Scientist: Which surface of the target does this nanobody cover? We have a DUF1508 domain-containing protein from Micromonosporaceae.
Target sequence: MTRVLPSPTELQWAFDEANKEAVGVAPGWFRAWPTAGEKWSVVNVRGATQIIVNHSREDDRHPNSWTVRALFGSHAVELRVGPYDTKEEATLVAQAVLSVAYAEIPR
Starting nanobody: QVQLQESGGGLVQAGGSLRLSCAASGRTSSIFYMGWFRKAPGKEREFVAAINLDYGSTYYADSVKGRFAFSRDNAKNTVYLQMNSLKPEDTAVYYCVAIDEFYSSDSEVFLPPYWGQGTQVTVSS

The two are predicted to dock like this:
């Protein structure tokens, strides 16, 4: 299986996107869109069962675009990164979110 | 799915060295990240070291920087953590983590983390 490797410029862009929404002094915290009427939400991505990149539906918050979501079991939370025009962009950013969350990369 | 098997843990005197290994098996060709976390009694699990497999970039927690070194074989299926100048504070169960990139359809990509079962490192004296 052939994997397209990001260029150094693309990787830096993706880390910058992830870091815009990283919060707190502890690794793994990211801003998220609220799901229960709260004005602000944060989640710890290290607690997610996985990260999903998916194409939003017409009736979603950011229709016809690519978003990054954190799954906590069956519950999904949309992260504030993005949205993006392409699957490739969103995937690079999702990888960066995980790298920042799991690697304590300086912000 | 991806399975991770850690090895190389054990008992060592302070100042000594150990080399941990994490072998990935299963559908490994799309793994882009591998790393090590540790869990000591009474403490939360903490990050130790990681590598981005696409670029070879390595990252270390401040508490281990300069003492631990991450490396991998050329096939990218096995990563190593060389642990030197070990201290009693390094005593923990060490877990390997790998993060996959998984295309499920034209509209979804999944990035699941996989965890190993852990290997005990005990530093005495």
């Amino acid at each position: 299986m052939t994997r397209v490797l990001p260029s150094p410029t693309e990787l830096q862009w993706a880390f910058d996107e992830a870091n815009k929404e990283a919060v707190g002094v502890a690794p793994g915290w990211f801003r998220a869109w609220p799901t229960a009427g709260e004005k602000w939400s944060v989640v710890n991505v290290r607690g997610a069962t996985q990260i999903i990149v998916n194409h939003s539906r017409e009736d979603d918050r950011h229709p016809n675009s690519w978003t990054v979501r954190a799954l906590f079991g069956s519950h999904a939370v949309e992260l504030r990164v993005g949205p993006y025009d392409t699957k490739e962009e969103a995937t690079l950013v999702a990888q960066a979110v995980l790298s920042v969350a799991y690697a304590e990369i300086p912000r | 799915q991806v399975q991770l098997q850690e090895s190389g843990g054990g008992l060592v005197q302070a100042g000594g060295s150990l080399r941990l290994s994490c072998a990935a098996s299963g559908r490994t060709s799309s793994i882009f990240y591998m790393g090590w976390f540790r869990k000591a009694p009474g403490k939360e699990r903490e990050f130790v070291a990681a590598i981005n497999l696409d670029y070879g970039s390595t990252y270390y927690a401040d508490s281990v920087k300069g003492r631990f070194a991450f490396s991998r074989d050329n096939a990218k299926n096995t990563v190593y953590l060389q642990m030197n100048s070990l201290k009693p504070e390094d005593t923990a169960v060490y877990y390997c983590v790998a993060i996959d990139e998984f295309y499920s359809s034209d509209s979804e990509v999944f990035l699941p983390p996989y965890w190993g079962q852990g290997t005990q490192v005990t530093v005495s004296s």

Colleague: It covers a helical face including Q95, L98 and Y102, the neighboring strand from Q50 to H55, and part of the N-terminal segment. The binder's CDR3 runs along that strand, pairing backbone to backbone. Both chains are numbered sequentially, with no antibody scheme. All structures and binding outcomes here are computed, with no measured affinities behind them.

Scientist: What does Y33→N do in the binder's CDR1?

Colleague: It is predicted to weaken binding. Y33 lies against the target's S99 and Y102 and hydrogen-bonds to the Y102 backbone. The mutant has no reliable modelled pose, but asparagine is probably too short to do the same job.

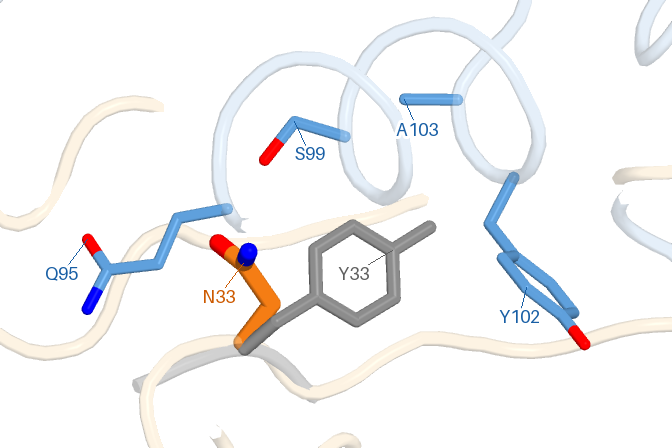
Y33→N laid onto the earlier pose near Q95, S99, Y102 and A103, with the old side chain gray, the new one orange and target residues blue. Throughout, dashed lines are the polar contacts of just the one model drawn; only those that persist from model to model count as bonds in the text.

Scientist: And the CDR1 pair F32→Y/Y33→N?

Colleague: That is computed to be unfavorable, again without a trustworthy pose. F32 normally rests on the target's Q95 and L98. Since Y33→N is a predicted setback by itself, this says little about tyrosine at 32.

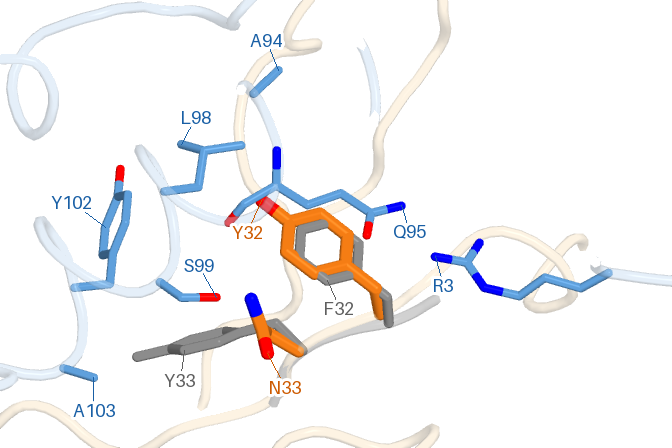
F32→Y/Y33→N laid onto the earlier pose, near target Q95, L98, S99 and Y102.

Scientist: What about Y33→S/E101→L/P112→Q, which reaches into CDR3?

Colleague: This mutant is predicted to impair binding, and its placement is uncertain. Besides the Y33 ring, it gives up E101, which forms a salt bridge with the target's R3, hydrogen-bonds to Q95 and touches T91. P112 only grazes the target's T49 and Q50. Losing Y33 is a plausible cause, but the mutations cannot be separated.

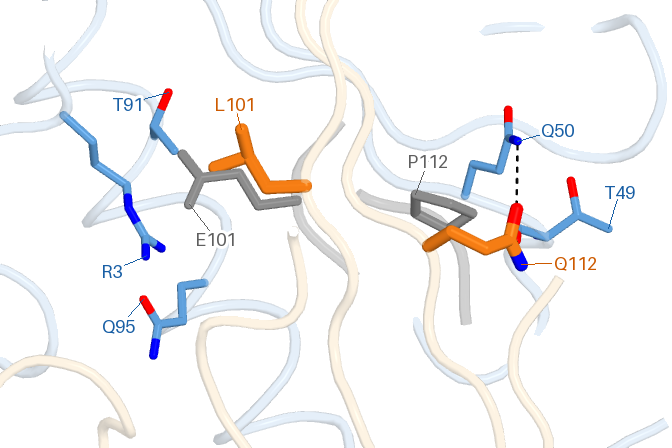
E101→L and P112→Q with target R3, T49, Q50, T91 and Q95.

Scientist: How does Y55→K fare in CDR2?

Colleague: It is computed to be unfavorable, so the starting design remains the running best. Y55 sits against the target's P6, S7 and L11, hydrogen-bonding to the backbone of P6 and S7. No dependable pose emerges for lysine, though a flexible, charged chain seems a poor substitute for a ring on this partly nonpolar patch.

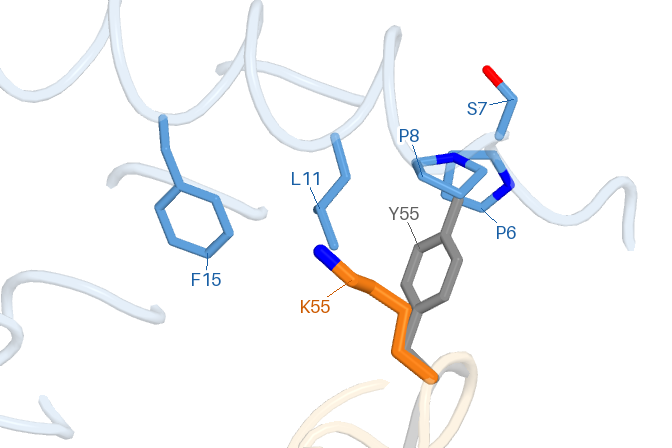
Y55→K laid onto the earlier pose, beside target P6, S7 and L11.

Scientist: What happens with E101→K/Y103→E/S107→D in CDR3?

Colleague: Predicted binding strengthens greatly, and this becomes the running best. Where Y103 simply leaned on the target's K87, E103 forms a salt bridge with it. K101 gives up the R3 salt bridge and only brushes Q95. D107 lies against the target's I52 and N54, whereas S107 paired with the H55 backbone. In CDR2, N52 and D54 gain hydrogen bonds to the target's Q95, and Y55 reaches L92. The new charge pair is an attractive explanation, but no mutation is isolated here.

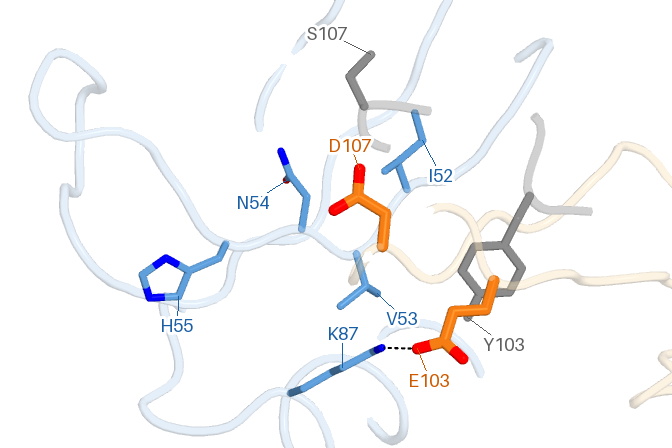
S107→D and Y103→E, with the old binder laid onto the new pose, near target I52, N54, H55 and K87.

Scientist: Suppose that design takes E103→K.

Colleague: The reversal is predicted to weaken binding. The salt bridge gives way to a positive charge close to the target's K87. Repulsion is the likely reason, which supports keeping an acid at 103.

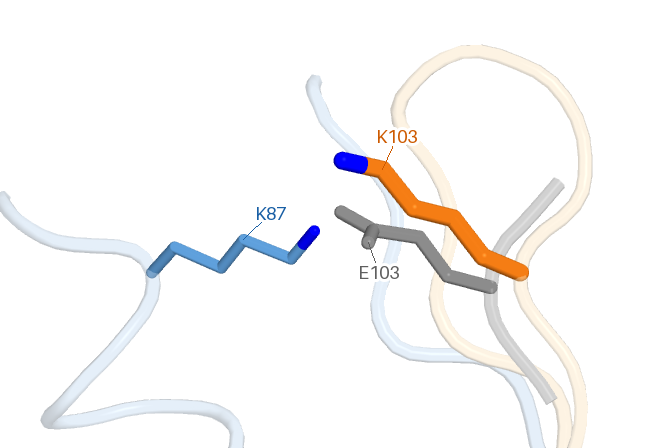
E103→K beside target K87.

Scientist: What about F110→Y, further along CDR3?

Colleague: It is predicted to improve binding and is carried forward. In the running best before this change, F110 pairs with the target's I51 backbone and nestles among I51, A94, Q95 and L98, the place L111 held at the start. Y110 instead lies on Q50 and I52, and the binder's E108 loses contact with V53. The loop appears to slip back to its original alignment, perhaps because a hydroxyl suits the Q50 side better than that largely nonpolar pocket.

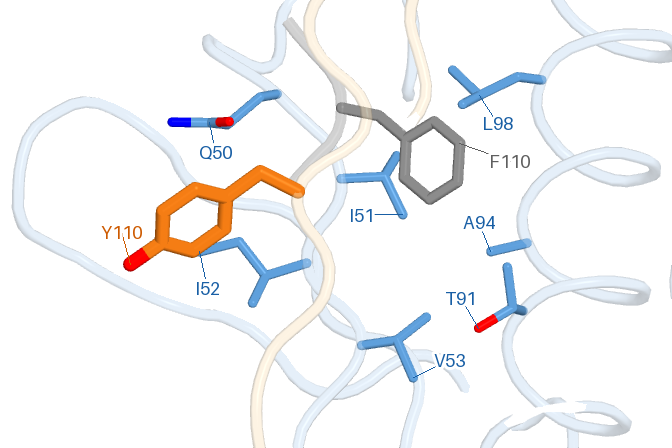
F110→Y among target Q50, I51, I52, A94 and L98.

Scientist: How does Y33→S/D107→Q compare?

Colleague: It is computed to be strongly unfavorable, with no credible pose. In the running best, Y33 hydrogen-bonds to the target's Y102 backbone and touches Y102 and A103, while D107 pairs with the H55 backbone. Glutamine could in principle keep a backbone bond, so I suspect the missing tyrosine, without being able to single it out.

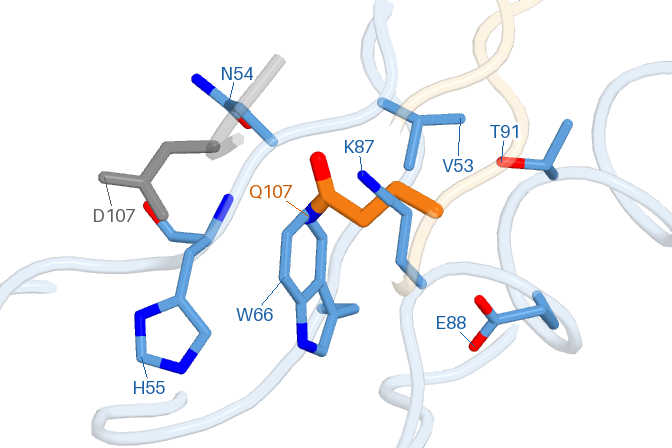
D107→Q laid onto the earlier pose, near target V53, N54, H55 and K87.

Scientist: And F32→L/D107→K/V109→M?

Colleague: Together they are predicted to impair binding severely, and the complex cannot be modelled with confidence. The mutations remove the ring resting on the target's Q95 and L98, reverse the charge of the residue paired with H55, and enlarge the valine that pairs with V53 and touches K87. Any of these could be responsible.

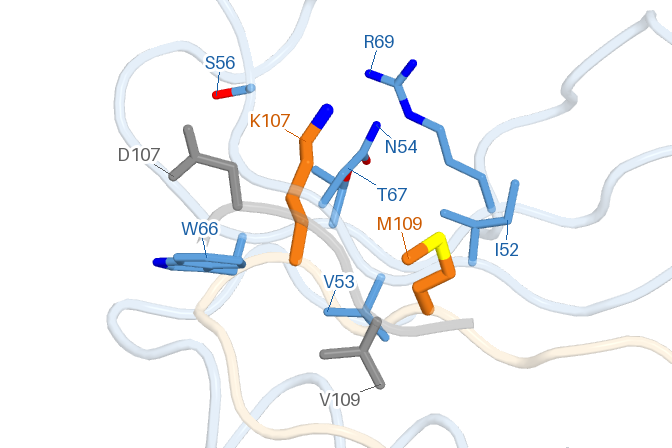
V109→M and D107→K laid onto the earlier pose, near target I52, V53, N54 and W66.

Scientist: What does D107→L do alone?

Colleague: Predicted binding is about unchanged, and D107 stays. Leucine lies against the target's I52 and N54 instead of pairing with H55. The binder also loses the salt bridges from D54 to R3 and from E103 to K87, along with Y33's contact with A103. The new nonpolar contact may compensate, but the contacts don't fully explain the tie.

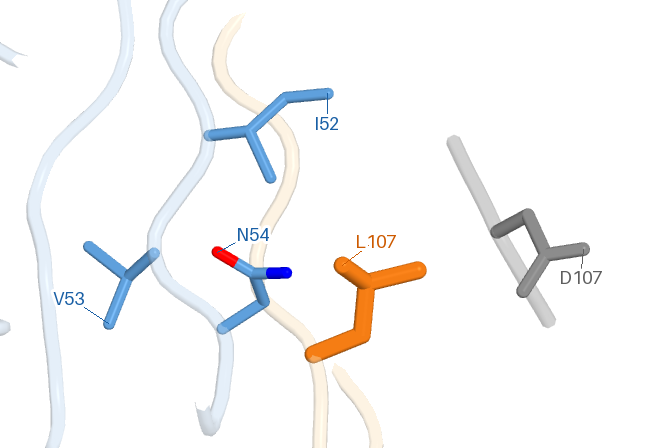
D107→L, with the old binder laid onto the new pose, near target I52, V53 and N54.

Scientist: What comes of K101→L/Y110→H?

Colleague: The pair is computed to be favorable and becomes the running best. K101 touches the target's T91 but puts a positive charge near R3. Leucine removes that charge and fits against T91 and Q95. H110 keeps the contacts with the target's Q50 and I52 and adds a hydrogen bond to Q50, while the binder's E108 gains one to N54. Either mutation, or both, could account for the gain.

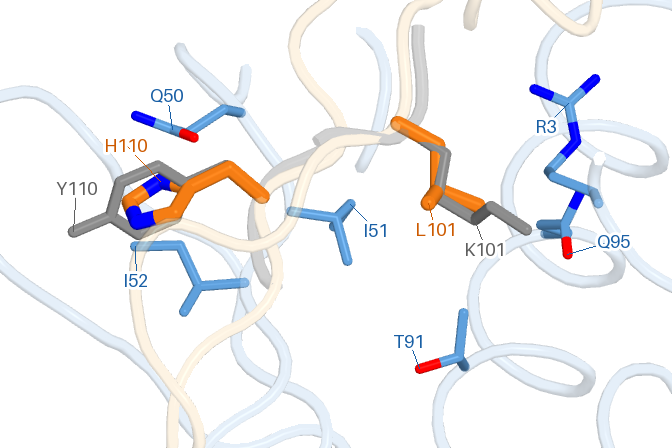
Y110→H and K101→L with target R3, Q50, I52, T91 and Q95.

Scientist: Then how about D106→S/H110→R?

Colleague: That is computed to be roughly neutral and is not kept. Residue 106 hydrogen-bonds to the target's K87 through its own backbone, which serine preserves. Arginine, like histidine, hydrogen-bonds to Q50 and lies across Q50 and I52.

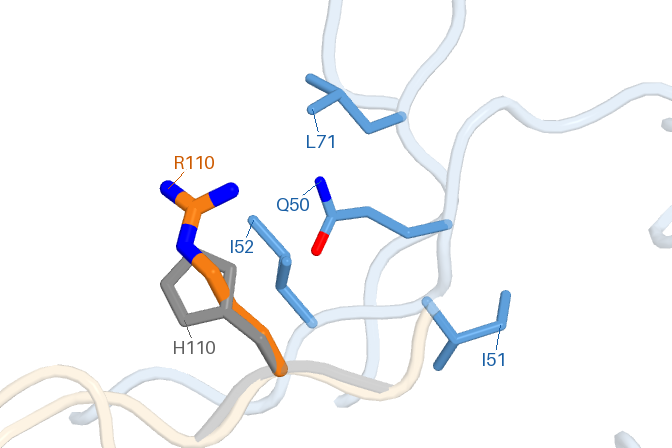
H110→R beside target Q50, I51, I52 and L71.

Scientist: And Y33→I/H110→R?

Colleague: This mutant is predicted to weaken binding sharply. I33 touches the target's L98 and S99, abandoning Y102 and A103, and has no hydroxyl to offer the Y102 backbone. The binder's V97 and P113 also lose Y102, its Y59 moves from I105 to A103, and its P112 meets Q50. R110 retains the Q50 hydrogen bond and the I52 contact, so position 33 is the likelier cause.

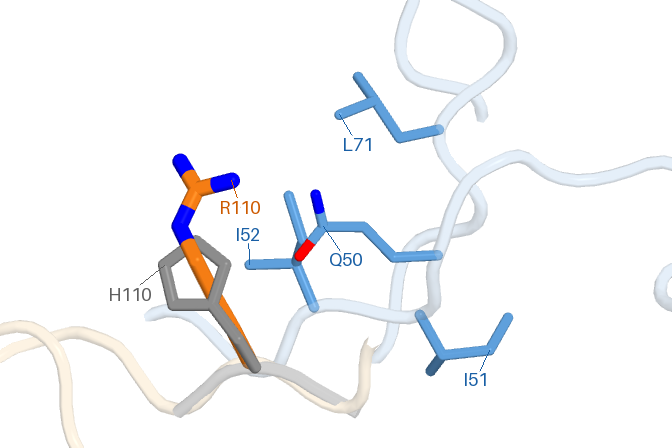
H110→R with target Q50, I51, I52 and L71.

Scientist: What about D106→S by itself?

Colleague: It makes no appreciable difference to predicted binding, so D106 remains. The backbone hydrogen bond to the target's K87 persists, suggesting that this side chain's charge matters little.

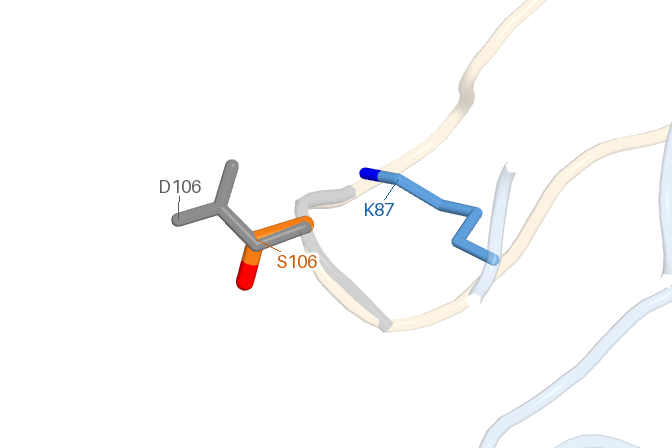
D106→S next to target K87.

Scientist: How does F32→W do in CDR1?

Colleague: Predicted binding holds about level, and F32 is retained. Tryptophan covers the same target residues, Q95 and L98, while the binder's P113 loses touch with Y102. There seems to be room for a larger ring, but no benefit.

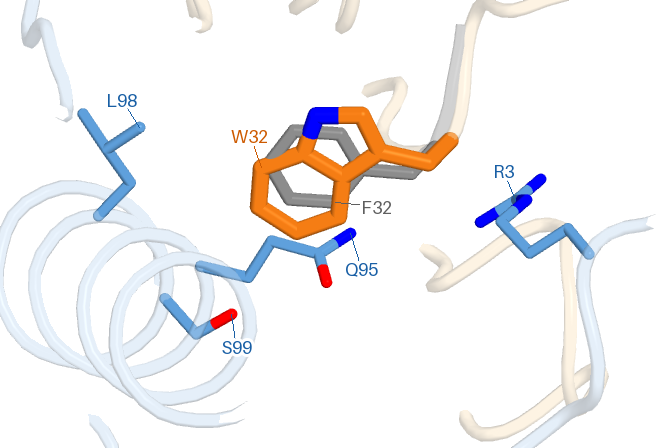
F32→W near target R3, Q95, L98 and S99.

Scientist: And Y33→I/D106→S/H110→R?

Colleague: It is computed to be highly unfavorable. S106 and R110 keep their predecessors' contacts, but I33 reaches only the target's S99, and the binder's P113 again comes off Y102. Because D106→S/H110→R is about neutral in the predictions, this comparison pins the loss on Y33→I. Being hydrophobic is apparently not enough at that position.

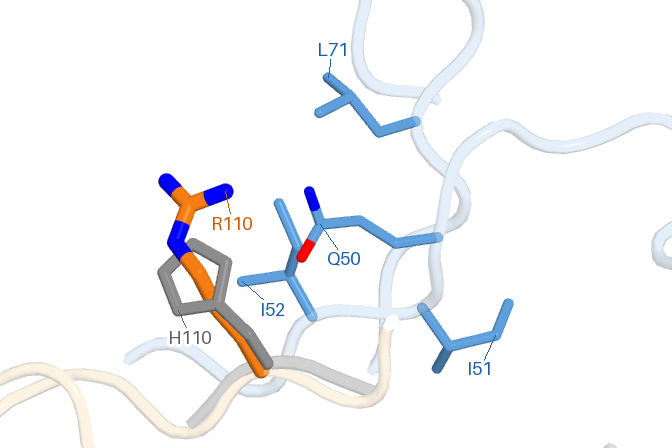
H110→R near target Q50, I51, I52 and L71.

Scientist: Which design comes out best overall?

Colleague: The one carrying E101→L/Y103→E/S107→D/F110→H relative to the start. It is predicted to bind far more strongly than the starting nanobody, and its interface is modelled with confidence.
Final sequence: QVQLQESGGGLVQAGGSLRLSCAASGRTSSIFYMGWFRKAPGKEREFVAAINLDYGSTYYADSVKGRFAFSRDNAKNTVYLQMNSLKPEDTAVYYCVAIDLFESSDDEVHLPPYWGQGTQVTVSS

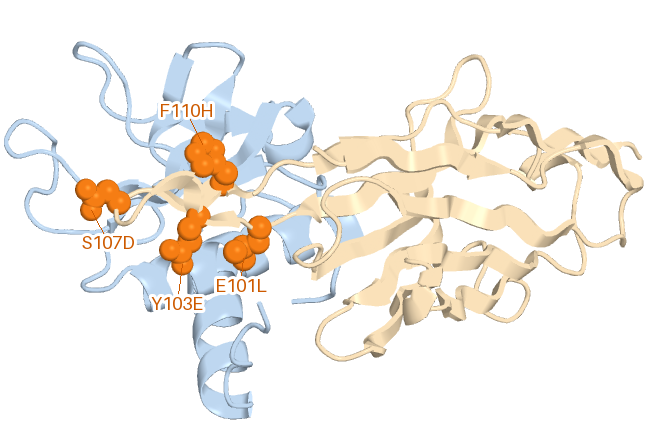
The whole final complex, with the target pale blue, the binder pale orange and side chains that differ from the start as orange spheres.

Scientist: So what does this target want from a binder?

Colleague: The predictions favor an aromatic and aliphatic cluster around the target's Y102. The binder's Y33 supplies a ring and a hydrogen bond to the backbone there, supported by F37, V97, I99, P113 and W115. Nearby, phenylalanine or tryptophan at 32 covers the target's Q95 and L98, while Y55 lies against its P6 and L11.

They also favor a CDR3 that extends the target's strand, with binder residues 107, 109 and 111 pairing with H55, V53 and I51, and L111 tucked against A94 and L98. At 110, histidine or arginine can cover I52 while hydrogen-bonding to Q50. Acids at binder positions 54 and 103 complement the target's R3 and K87, and an uncharged leucine at 101 fits beside T91 and Q95, though its benefit is not isolated. Position 106 accepts serine as readily as aspartate, and 107 tolerates leucine.

The predictions argue against lysine at 55, against a positive charge at 103 facing K87, and most consistently against replacing Y33 with a smaller, nonaromatic side chain.